User: The target is a UspA domain-containing protein from Thermodesulfobacteriota.

Target sequence: MYKKVLLPVSGKKHGERAHQALKHALGLCSGEIILLHVTEPLSQIVGGEAHTELKREEAAKGLTLLCPLIEILEKDGVSFHTRVEEGTPAETIVRVADEENADLIVMFTDGRDGLGDLLIGSITERVLRNTDTPLLAVRH

Starting nanobody sequence: EVQLVESGGGLVQPGRSLTLSCAASGFTIDDLILGWYRQAPGKQRELVAAIYQDGTMYADSVKGRFTISRDNAKNSIYLQMNSLRPEDTALYYCAALPIYGRYIYWGQGTQVTVSS

In silico complex, binder last:
């Protein structure tokens, strides 16, 4: 059993994938789950009202991803906390894993693509290459 | 001491409106995930609305009728409830959702009853 499991929650297919990833994390964690949402920085060229609206949309997307998982964790009485960080996804995941002293990272992968083989995904591959923390890649 | 204190509940007729307030003390709300939950008798507590910075989220059952907002200067959040229905009858709680190892902190709740 792992004492601190980092669960990044991002990407395009969030609902079912996030729930599946959380199930794996819950089955492996005896301590605390860290829900991490990484937002990409907005360009400084985007300003004024457009910048404000994009920030609002990113915050709403973060809530849509995080709140259902928080409800599950709270209802089940699981020790957890959340982090919302701005930055490059892979670099931020590695950094937060180090800062939290996580002993497992649980990430979702897309499975197969046009190569006909397992596709790890660029974010997952970068995390694997740049951390010593054990990584569980959950596939379709 | 960290406190969340709800107010503004009451008895109202169907179709009417009500505004709930939640005042925070002992901490600032500027950069937290904040939410309104409700619990009807014999039911489990459910999320009604949440706010983080200027982003909002709503349960499907209240979309278009309820609006969450905040006022950082007053260290408060609000829930505007329009077109109230009997099924909105519940004890409504304000909550601060965890960031950086904080526990979920709950208010004591304010009762909303929608009845003829």
């Amino acid at each position: 059993m792992y004492k601190k499991v980092l669960l990044p929650v991002s990407g395009k297919k969030h609902g079912e994938r996030a729930h599946q990833a959380l199930k794996h994390a819950l089955g492996l964690c005896s301590g605390e789950i860290i829900l991490l949402h990484v937002t990409e920085p907005l360009s400084q060229i985007v300003g004024g009202e457009a910048h404000t609206e994009l920030k609002r949309e990113e915050a709403a997307k973060g809530l849509t991803l995080l709140c259902p998982l928080i409800e599950i964790l709270e209802k089940d009485g699981v020790s957890f906390h959340t982090r919302v960080e701005e930055g490059t996804p892979a670099e931020t995941i590695v950094r937060v894993a180090d800062e939290e002293n996580a002993d497992l990272i649980v990430m979702f992968t897309d499975g197969r693509d046009g190569l006909g083989d397992l596709l790890i995904g660029s974010i997952t591959e970068r995390v694997l290459r740049n951390t010593d923390t054990p990584l569980l890649a959950v596939r379709h | 001491e960290v406190q969340l204190v709800e107010s503004g509940g009451g008895l109202v007729q169907p179709g009417r409106s009500l505004t709930l307030s939640c005042a925070a003390s002992g901490f600032t709300i500027d950069d937290l995930i904040l939410g309104w939950y409700r619990q009807a008798p014999g039911k489990q507590r459910e999320l009604v609305a949440a706010i983080y910075q200027d982003g909002t989220m709503y349960a499907d059952s209240v979309k278009g009728r309820f609006t969450i907002s905040r006022d950082n200067a007053k260290n408060s959040i609000y829930l505007q409830m329009n077109s109230l229905r009997p099924e909105d009858t519940a004890l409504y709680y304000c909550a601060a959702l965890p960031i950086y190892g904080r526990y979920i902190y709950w208010g004591q709740g304010t009762q909303v009853t929608v009845s003829s």

All structures and binding outcomes here are computed predictions, not measurements.

Tell me plainly whether changing the binder's Pro98 to Arg helps or harms binding.

Model: It harms predicted binding badly. In the starting design, which is our reference, Pro98 in CDR3 rests against target Phe80, and its backbone hydrogen bonds to target Thr82. With Arg, no reliable binding arrangement emerges. Proline's rigid ring may hold the loop against this target strand in a way a long, charged side chain cannot.

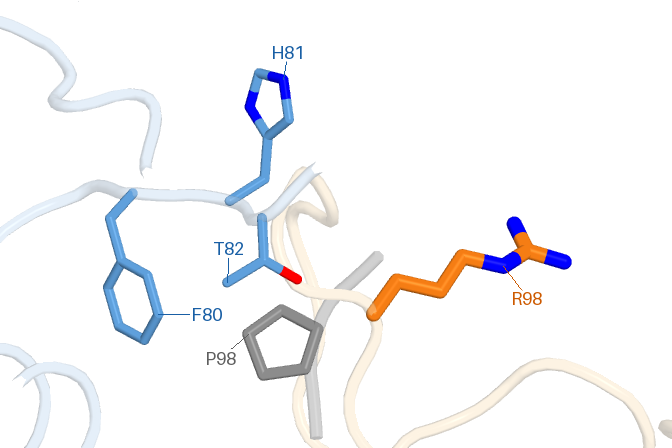
Pro98 to Arg, overlaid on the reference pose, with the old side chain gray, the new one orange, and target Phe80, His81 and Thr82 blue. Only one of the repeated predictions is pictured each time, with dashes for its possible hydrogen bonds; the text follows the consensus of the predictions, so the two can differ.

User: So if I change Tyr100 to Gly, does binding go down?

Model: Yes, it is predicted to drop. This CDR3 tyrosine lies against target Arg83, whereas the variant cannot be placed with confidence. Glycine removes the ring and loosens the backbone, and either could matter.

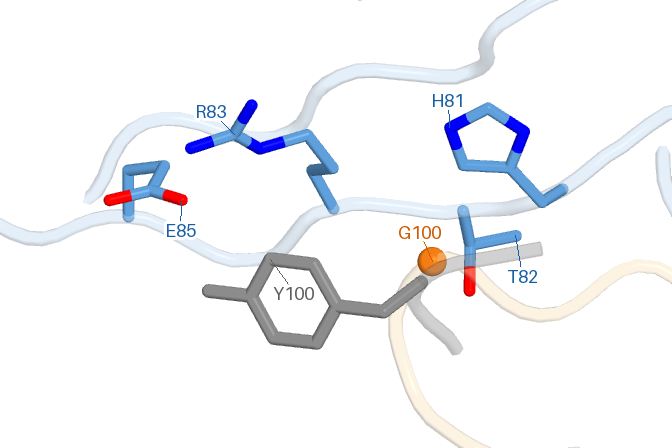
Tyr100 to Gly on the reference pose, near target His81, Thr82 and Arg83.

User: I'm thinking about Ile51 to Leu with Asp54 to Ala. Worth it?

Model: Probably not; binding is predicted to fall sharply. In CDR2, Ile51 only grazes target Leu63, and Asp54 only brushes target Arg56. The variant has no dependable pose, and such light contacts do not explain the loss or show which change causes it.

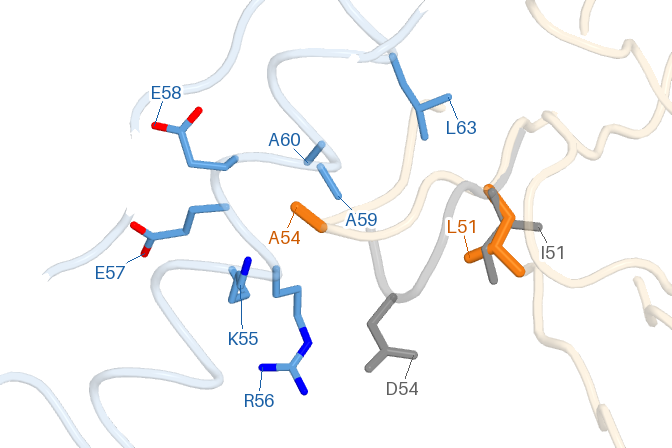
Ile51 to Leu and Asp54 to Ala on the reference pose, near target Arg56 and Leu63.

User: Give a verdict on Tyr52 to Phe: tighter, looser, or same binding?

Model: Much looser, in the prediction. Tyr52 in CDR2 sits against target Leu63 and Val84. Phe keeps the ring that suits these hydrophobic residues, yet the binder's placement becomes uncertain. The hydroxyl appears to matter, though the contacts do not reveal why.

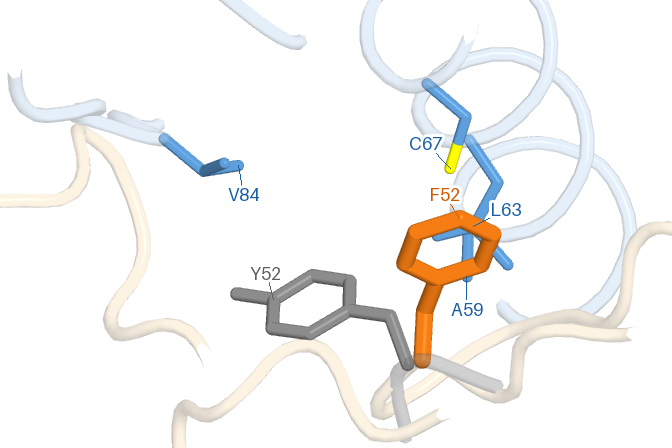
Tyr52 to Phe on the reference pose, near target Ala59, Leu63 and Val84.

User: Rate Met57 to Val for its effect on binding.

Model: Very harmful, the prediction suggests. Met57 in CDR2 reaches Leu63 and Cys67 on a target helix, while Val yields no convincing complex. Its short, branched side chain probably cannot cover that nonpolar patch.

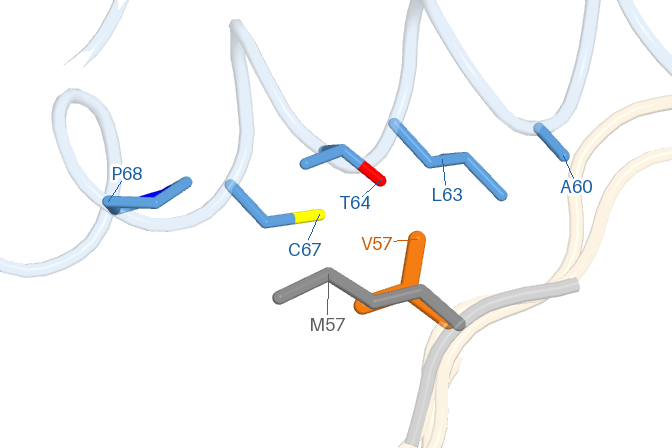
Met57 to Val on the reference pose, near target Leu63, Thr64 and Cys67.

User: Judge the variant with Ala50 to Val and Gly101 to Tyr: does binding drop?

Model: Yes, predicted binding drops steeply. Ala50 in CDR2 skims target Leu63 and Cys67, and Gly101 in CDR3 just reaches target His81. With both enlarged, the binder finds no clear seat. Crowding is plausible, but the two effects cannot be separated.

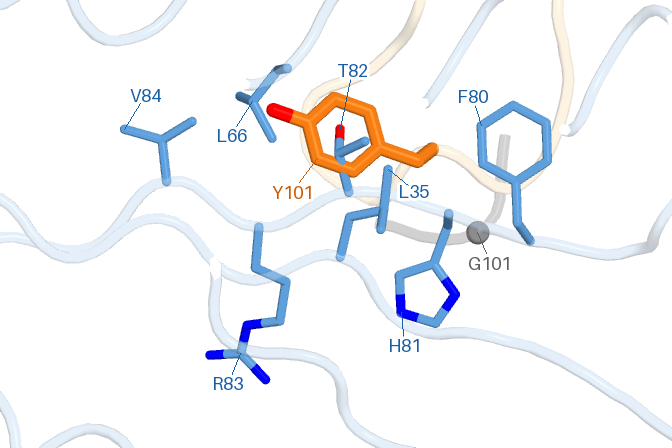
Gly101 to Tyr on the reference pose, near target Phe80, His81 and Thr82.

User: Tell me plainly whether Gly101 to Thr alone helps or harms.

Model: It harms predicted binding. Glycine's contact with target His81 is marginal, and the variant's pose is too uncertain to assign new contacts. The loop may need glycine's small size or backbone freedom here.

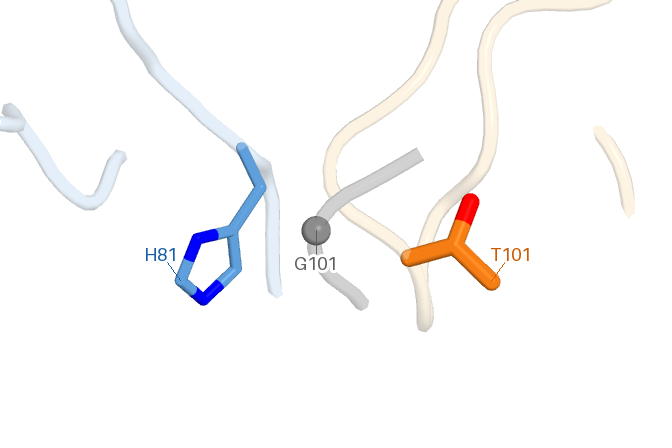
Gly101 to Thr beside target His81.

User: So if I introduce Ile33 to Tyr, does binding go down?

Model: Yes, a large drop is predicted. Ile33 in CDR1 makes a hydrophobic contact with target Leu63, and Tyr leaves the complex poorly defined. Its bulkier, polar-tipped ring may not fit against the helix.

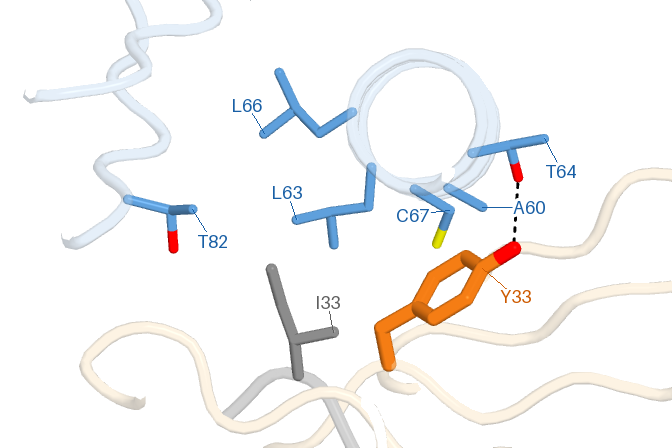
Ile33 to Tyr near target Leu63, Leu66, Cys67 and Thr82.

User: I'm thinking about Pro98 to Ser. Worth it?

Model: Probably not; computed binding falls a long way. Proline's contacts with target Phe80 and Thr82 again give way to an uncertain pose. Since small Ser and large Arg both fare badly, losing proline's shape and rigidity seems a better explanation than bulk alone.

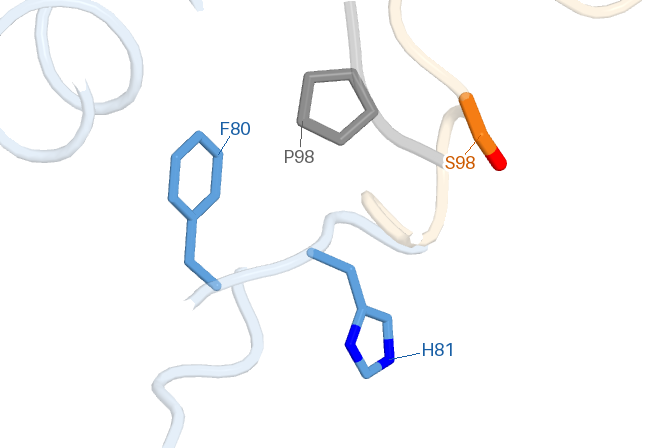
Pro98 to Ser on the reference pose, beside target Phe80 and His81.

User: Give a verdict on Met57 to Tyr with Tyr103 to Glu: tighter, looser, or the same?

Model: Much tighter, by prediction. Tyr57 keeps methionine's contacts with target Leu63 and Cys67 and adds Thr64, suggesting that a broad ring covers the helix better. Position 103 in CDR3 makes no consistent target contact as either residue. That points toward Tyr57, although the changes are not tested apart. Both carry forward in the new reference.

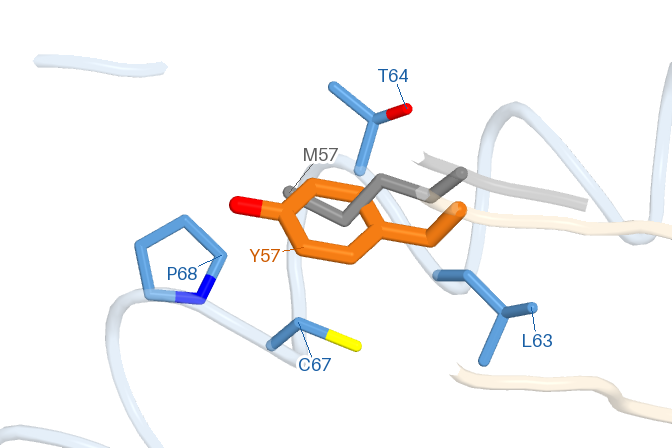
Met57 to Tyr beside target Leu63, Thr64, Cys67 and Pro68.

User: Rate Ile104 to Tyr as a change to that reference.

Model: Beneficial, most likely: predicted binding improves. Ile104 in CDR3 lies against target Glu74 and Phe80. Tyr keeps both contacts and adds a hydrogen bond to Glu74, so a ring with a hydroxyl seems to suit this partly aromatic, partly acidic surface.

The binder's framework contacts also shift. Tyr37 now touches and hydrogen bonds to target Glu74, and Gln44 hydrogen bonds to the backbone of target Lys75. Meanwhile, target Glu74 loses its salt bridge with binder Arg45 and its contact with binder Trp106, and binder Leu47 loses a backbone hydrogen bond to target Glu71. This variant becomes the reference.

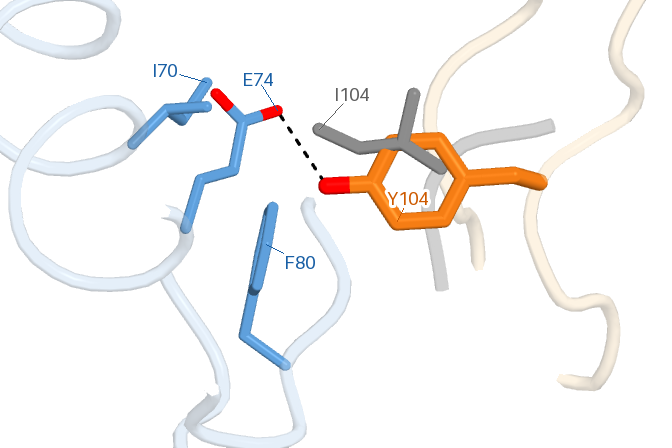
Ile104 to Tyr beside target Ile70, Glu74 and Phe80.

User: Judge Gly55 to Met with Tyr100 to Phe: does binding drop?

Model: Yes, it drops heavily in the prediction. In the current reference, Gly55 in CDR2 lightly touches target Arg56, Ala59, Ala60 and Leu63, while binder Tyr100 rests on target His81 and Glu100. The variant has no trustworthy pose. Met may crowd the helix and Phe may suit polar neighbors less well, but neither change is isolated.

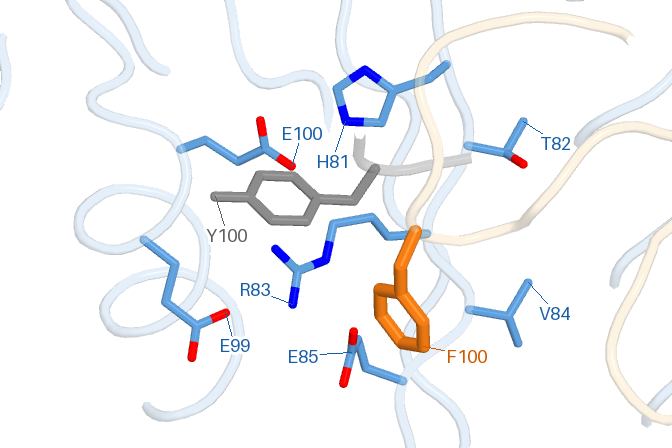
Tyr100 to Phe on the reference pose, near target His81, Arg83 and Glu100.

User: Tell me plainly whether Ile99 to Val with Tyr100 to Asn helps or harms.

Model: It harms modelled binding. In CDR3, Ile99 grazes target His81 and Thr82, and Val grazes only Thr82. Asn100 trades tyrosine's contacts with target His81 and Glu100 for contact with Arg83, a backbone-to-backbone hydrogen bond with Thr82 and a hydrogen bond to the backbone of Val84.

Elsewhere, binder Leu47 regains its bond to target Glu71, but binder Gln44 and Tyr57 lose their hydrogen bonds to target Lys75 and Glu71, respectively. The new bonds apparently do not repay what is lost.

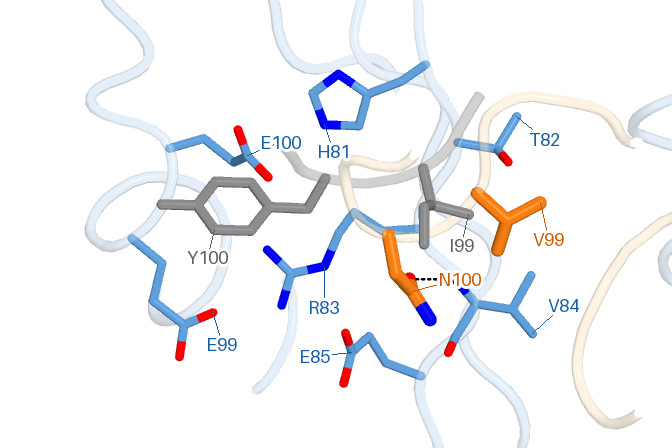
Ile99 to Val and Tyr100 to Asn near target His81, Thr82, Arg83 and Val84.

User: So if I introduce Ile33 to Ala with Tyr100 to Phe, does binding go down?

Model: Yes, it is expected to fall sharply. Ile33 touches target Leu63 and Thr82 in the reference, whereas Ala keeps no lasting contact. Phe100 lies against target Val84 instead of His81 and Glu100. Binder Ile99 picks up target Ile70, but binder Tyr52, Tyr57 and Leu97 lose target Val84, Leu63 and Ile70, respectively. The hydrophobic center seems to loosen, and either change could contribute.

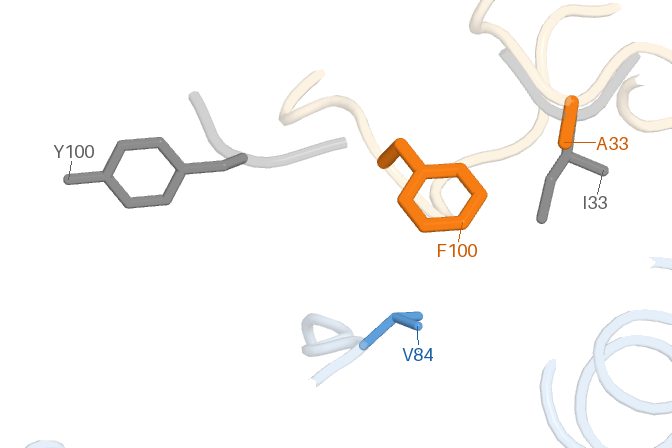
Ile33 to Ala and Tyr100 to Phe, with the reference laid onto the variant's pose and target Val84 drawn.

User: I'm thinking about Ile33 to Tyr with Tyr57 to Ser. Worth it?

Model: Probably not; a large loss of binding is predicted. Ile33 meets target Leu63 and Thr82, while Tyr57 spans target Leu63, Cys67 and Pro68 and hydrogen bonds to Glu71. The variant cannot be positioned reliably. Ser is probably too short for those contacts, but Tyr33 already fares badly alone, so serine's share is unclear.

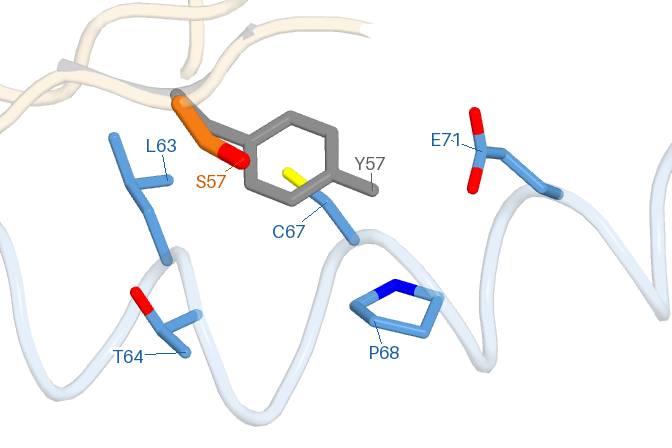
Tyr57 to Ser on the reference pose, near target Leu63, Cys67, Pro68 and Glu71.

User: Which design is best overall, and what does this target want from a binder?

Model: The best combines Met57 to Tyr, Tyr103 to Glu and Ile104 to Tyr. It has a confidently modelled interface and far better predicted binding than the starting design.

Its sequence is: EVQLVESGGGLVQPGRSLTLSCAASGFTIDDLILGWYRQAPGKQRELVAAIYQDGTYYADSVKGRFTISRDNAKNSIYLQMNSLRPEDTALYYCAALPIYGREYYWGQGTQVTVSS

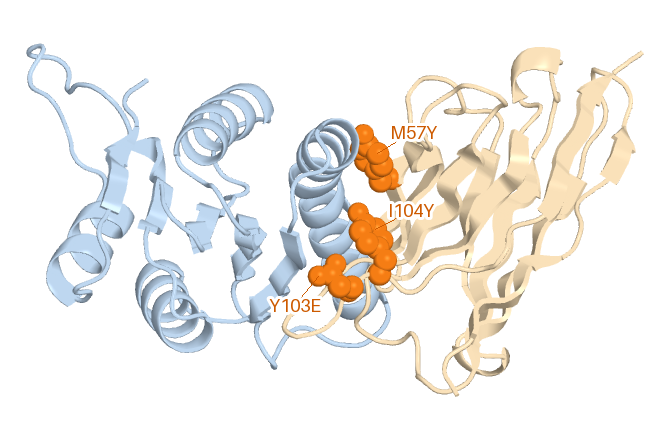
The final complex, with the target pale blue, the binder pale orange and the changed side chains as orange spheres.

Along the target helix, the predictions favor hydrophobic coverage of Leu63 by a medium-sized aliphatic residue at binder position 33 and tyrosines at 52 and 57. Binder Leu47 and Leu97 extend that coverage to target Cys67 and Ile70. Near target Glu71 and Glu74, they favor rings that both pack and hydrogen bond, as binder Tyr57, Tyr37 and Tyr104 do. Along the target strand from Phe80 to Thr82, they favor keeping binder Pro98, Tyr100 and Gly101. Binder Glu103 has no demonstrated benefit of its own and sits near the like-charged target Glu32.

The predictions argue against replacing the binder's Pro98, shortening residue 57 or 100, removing the hydroxyl of Tyr52, or enlarging residue 33 or 101. Extra bulk at binder positions 50 and 55 also looks unfavorable, though that evidence comes only from paired changes.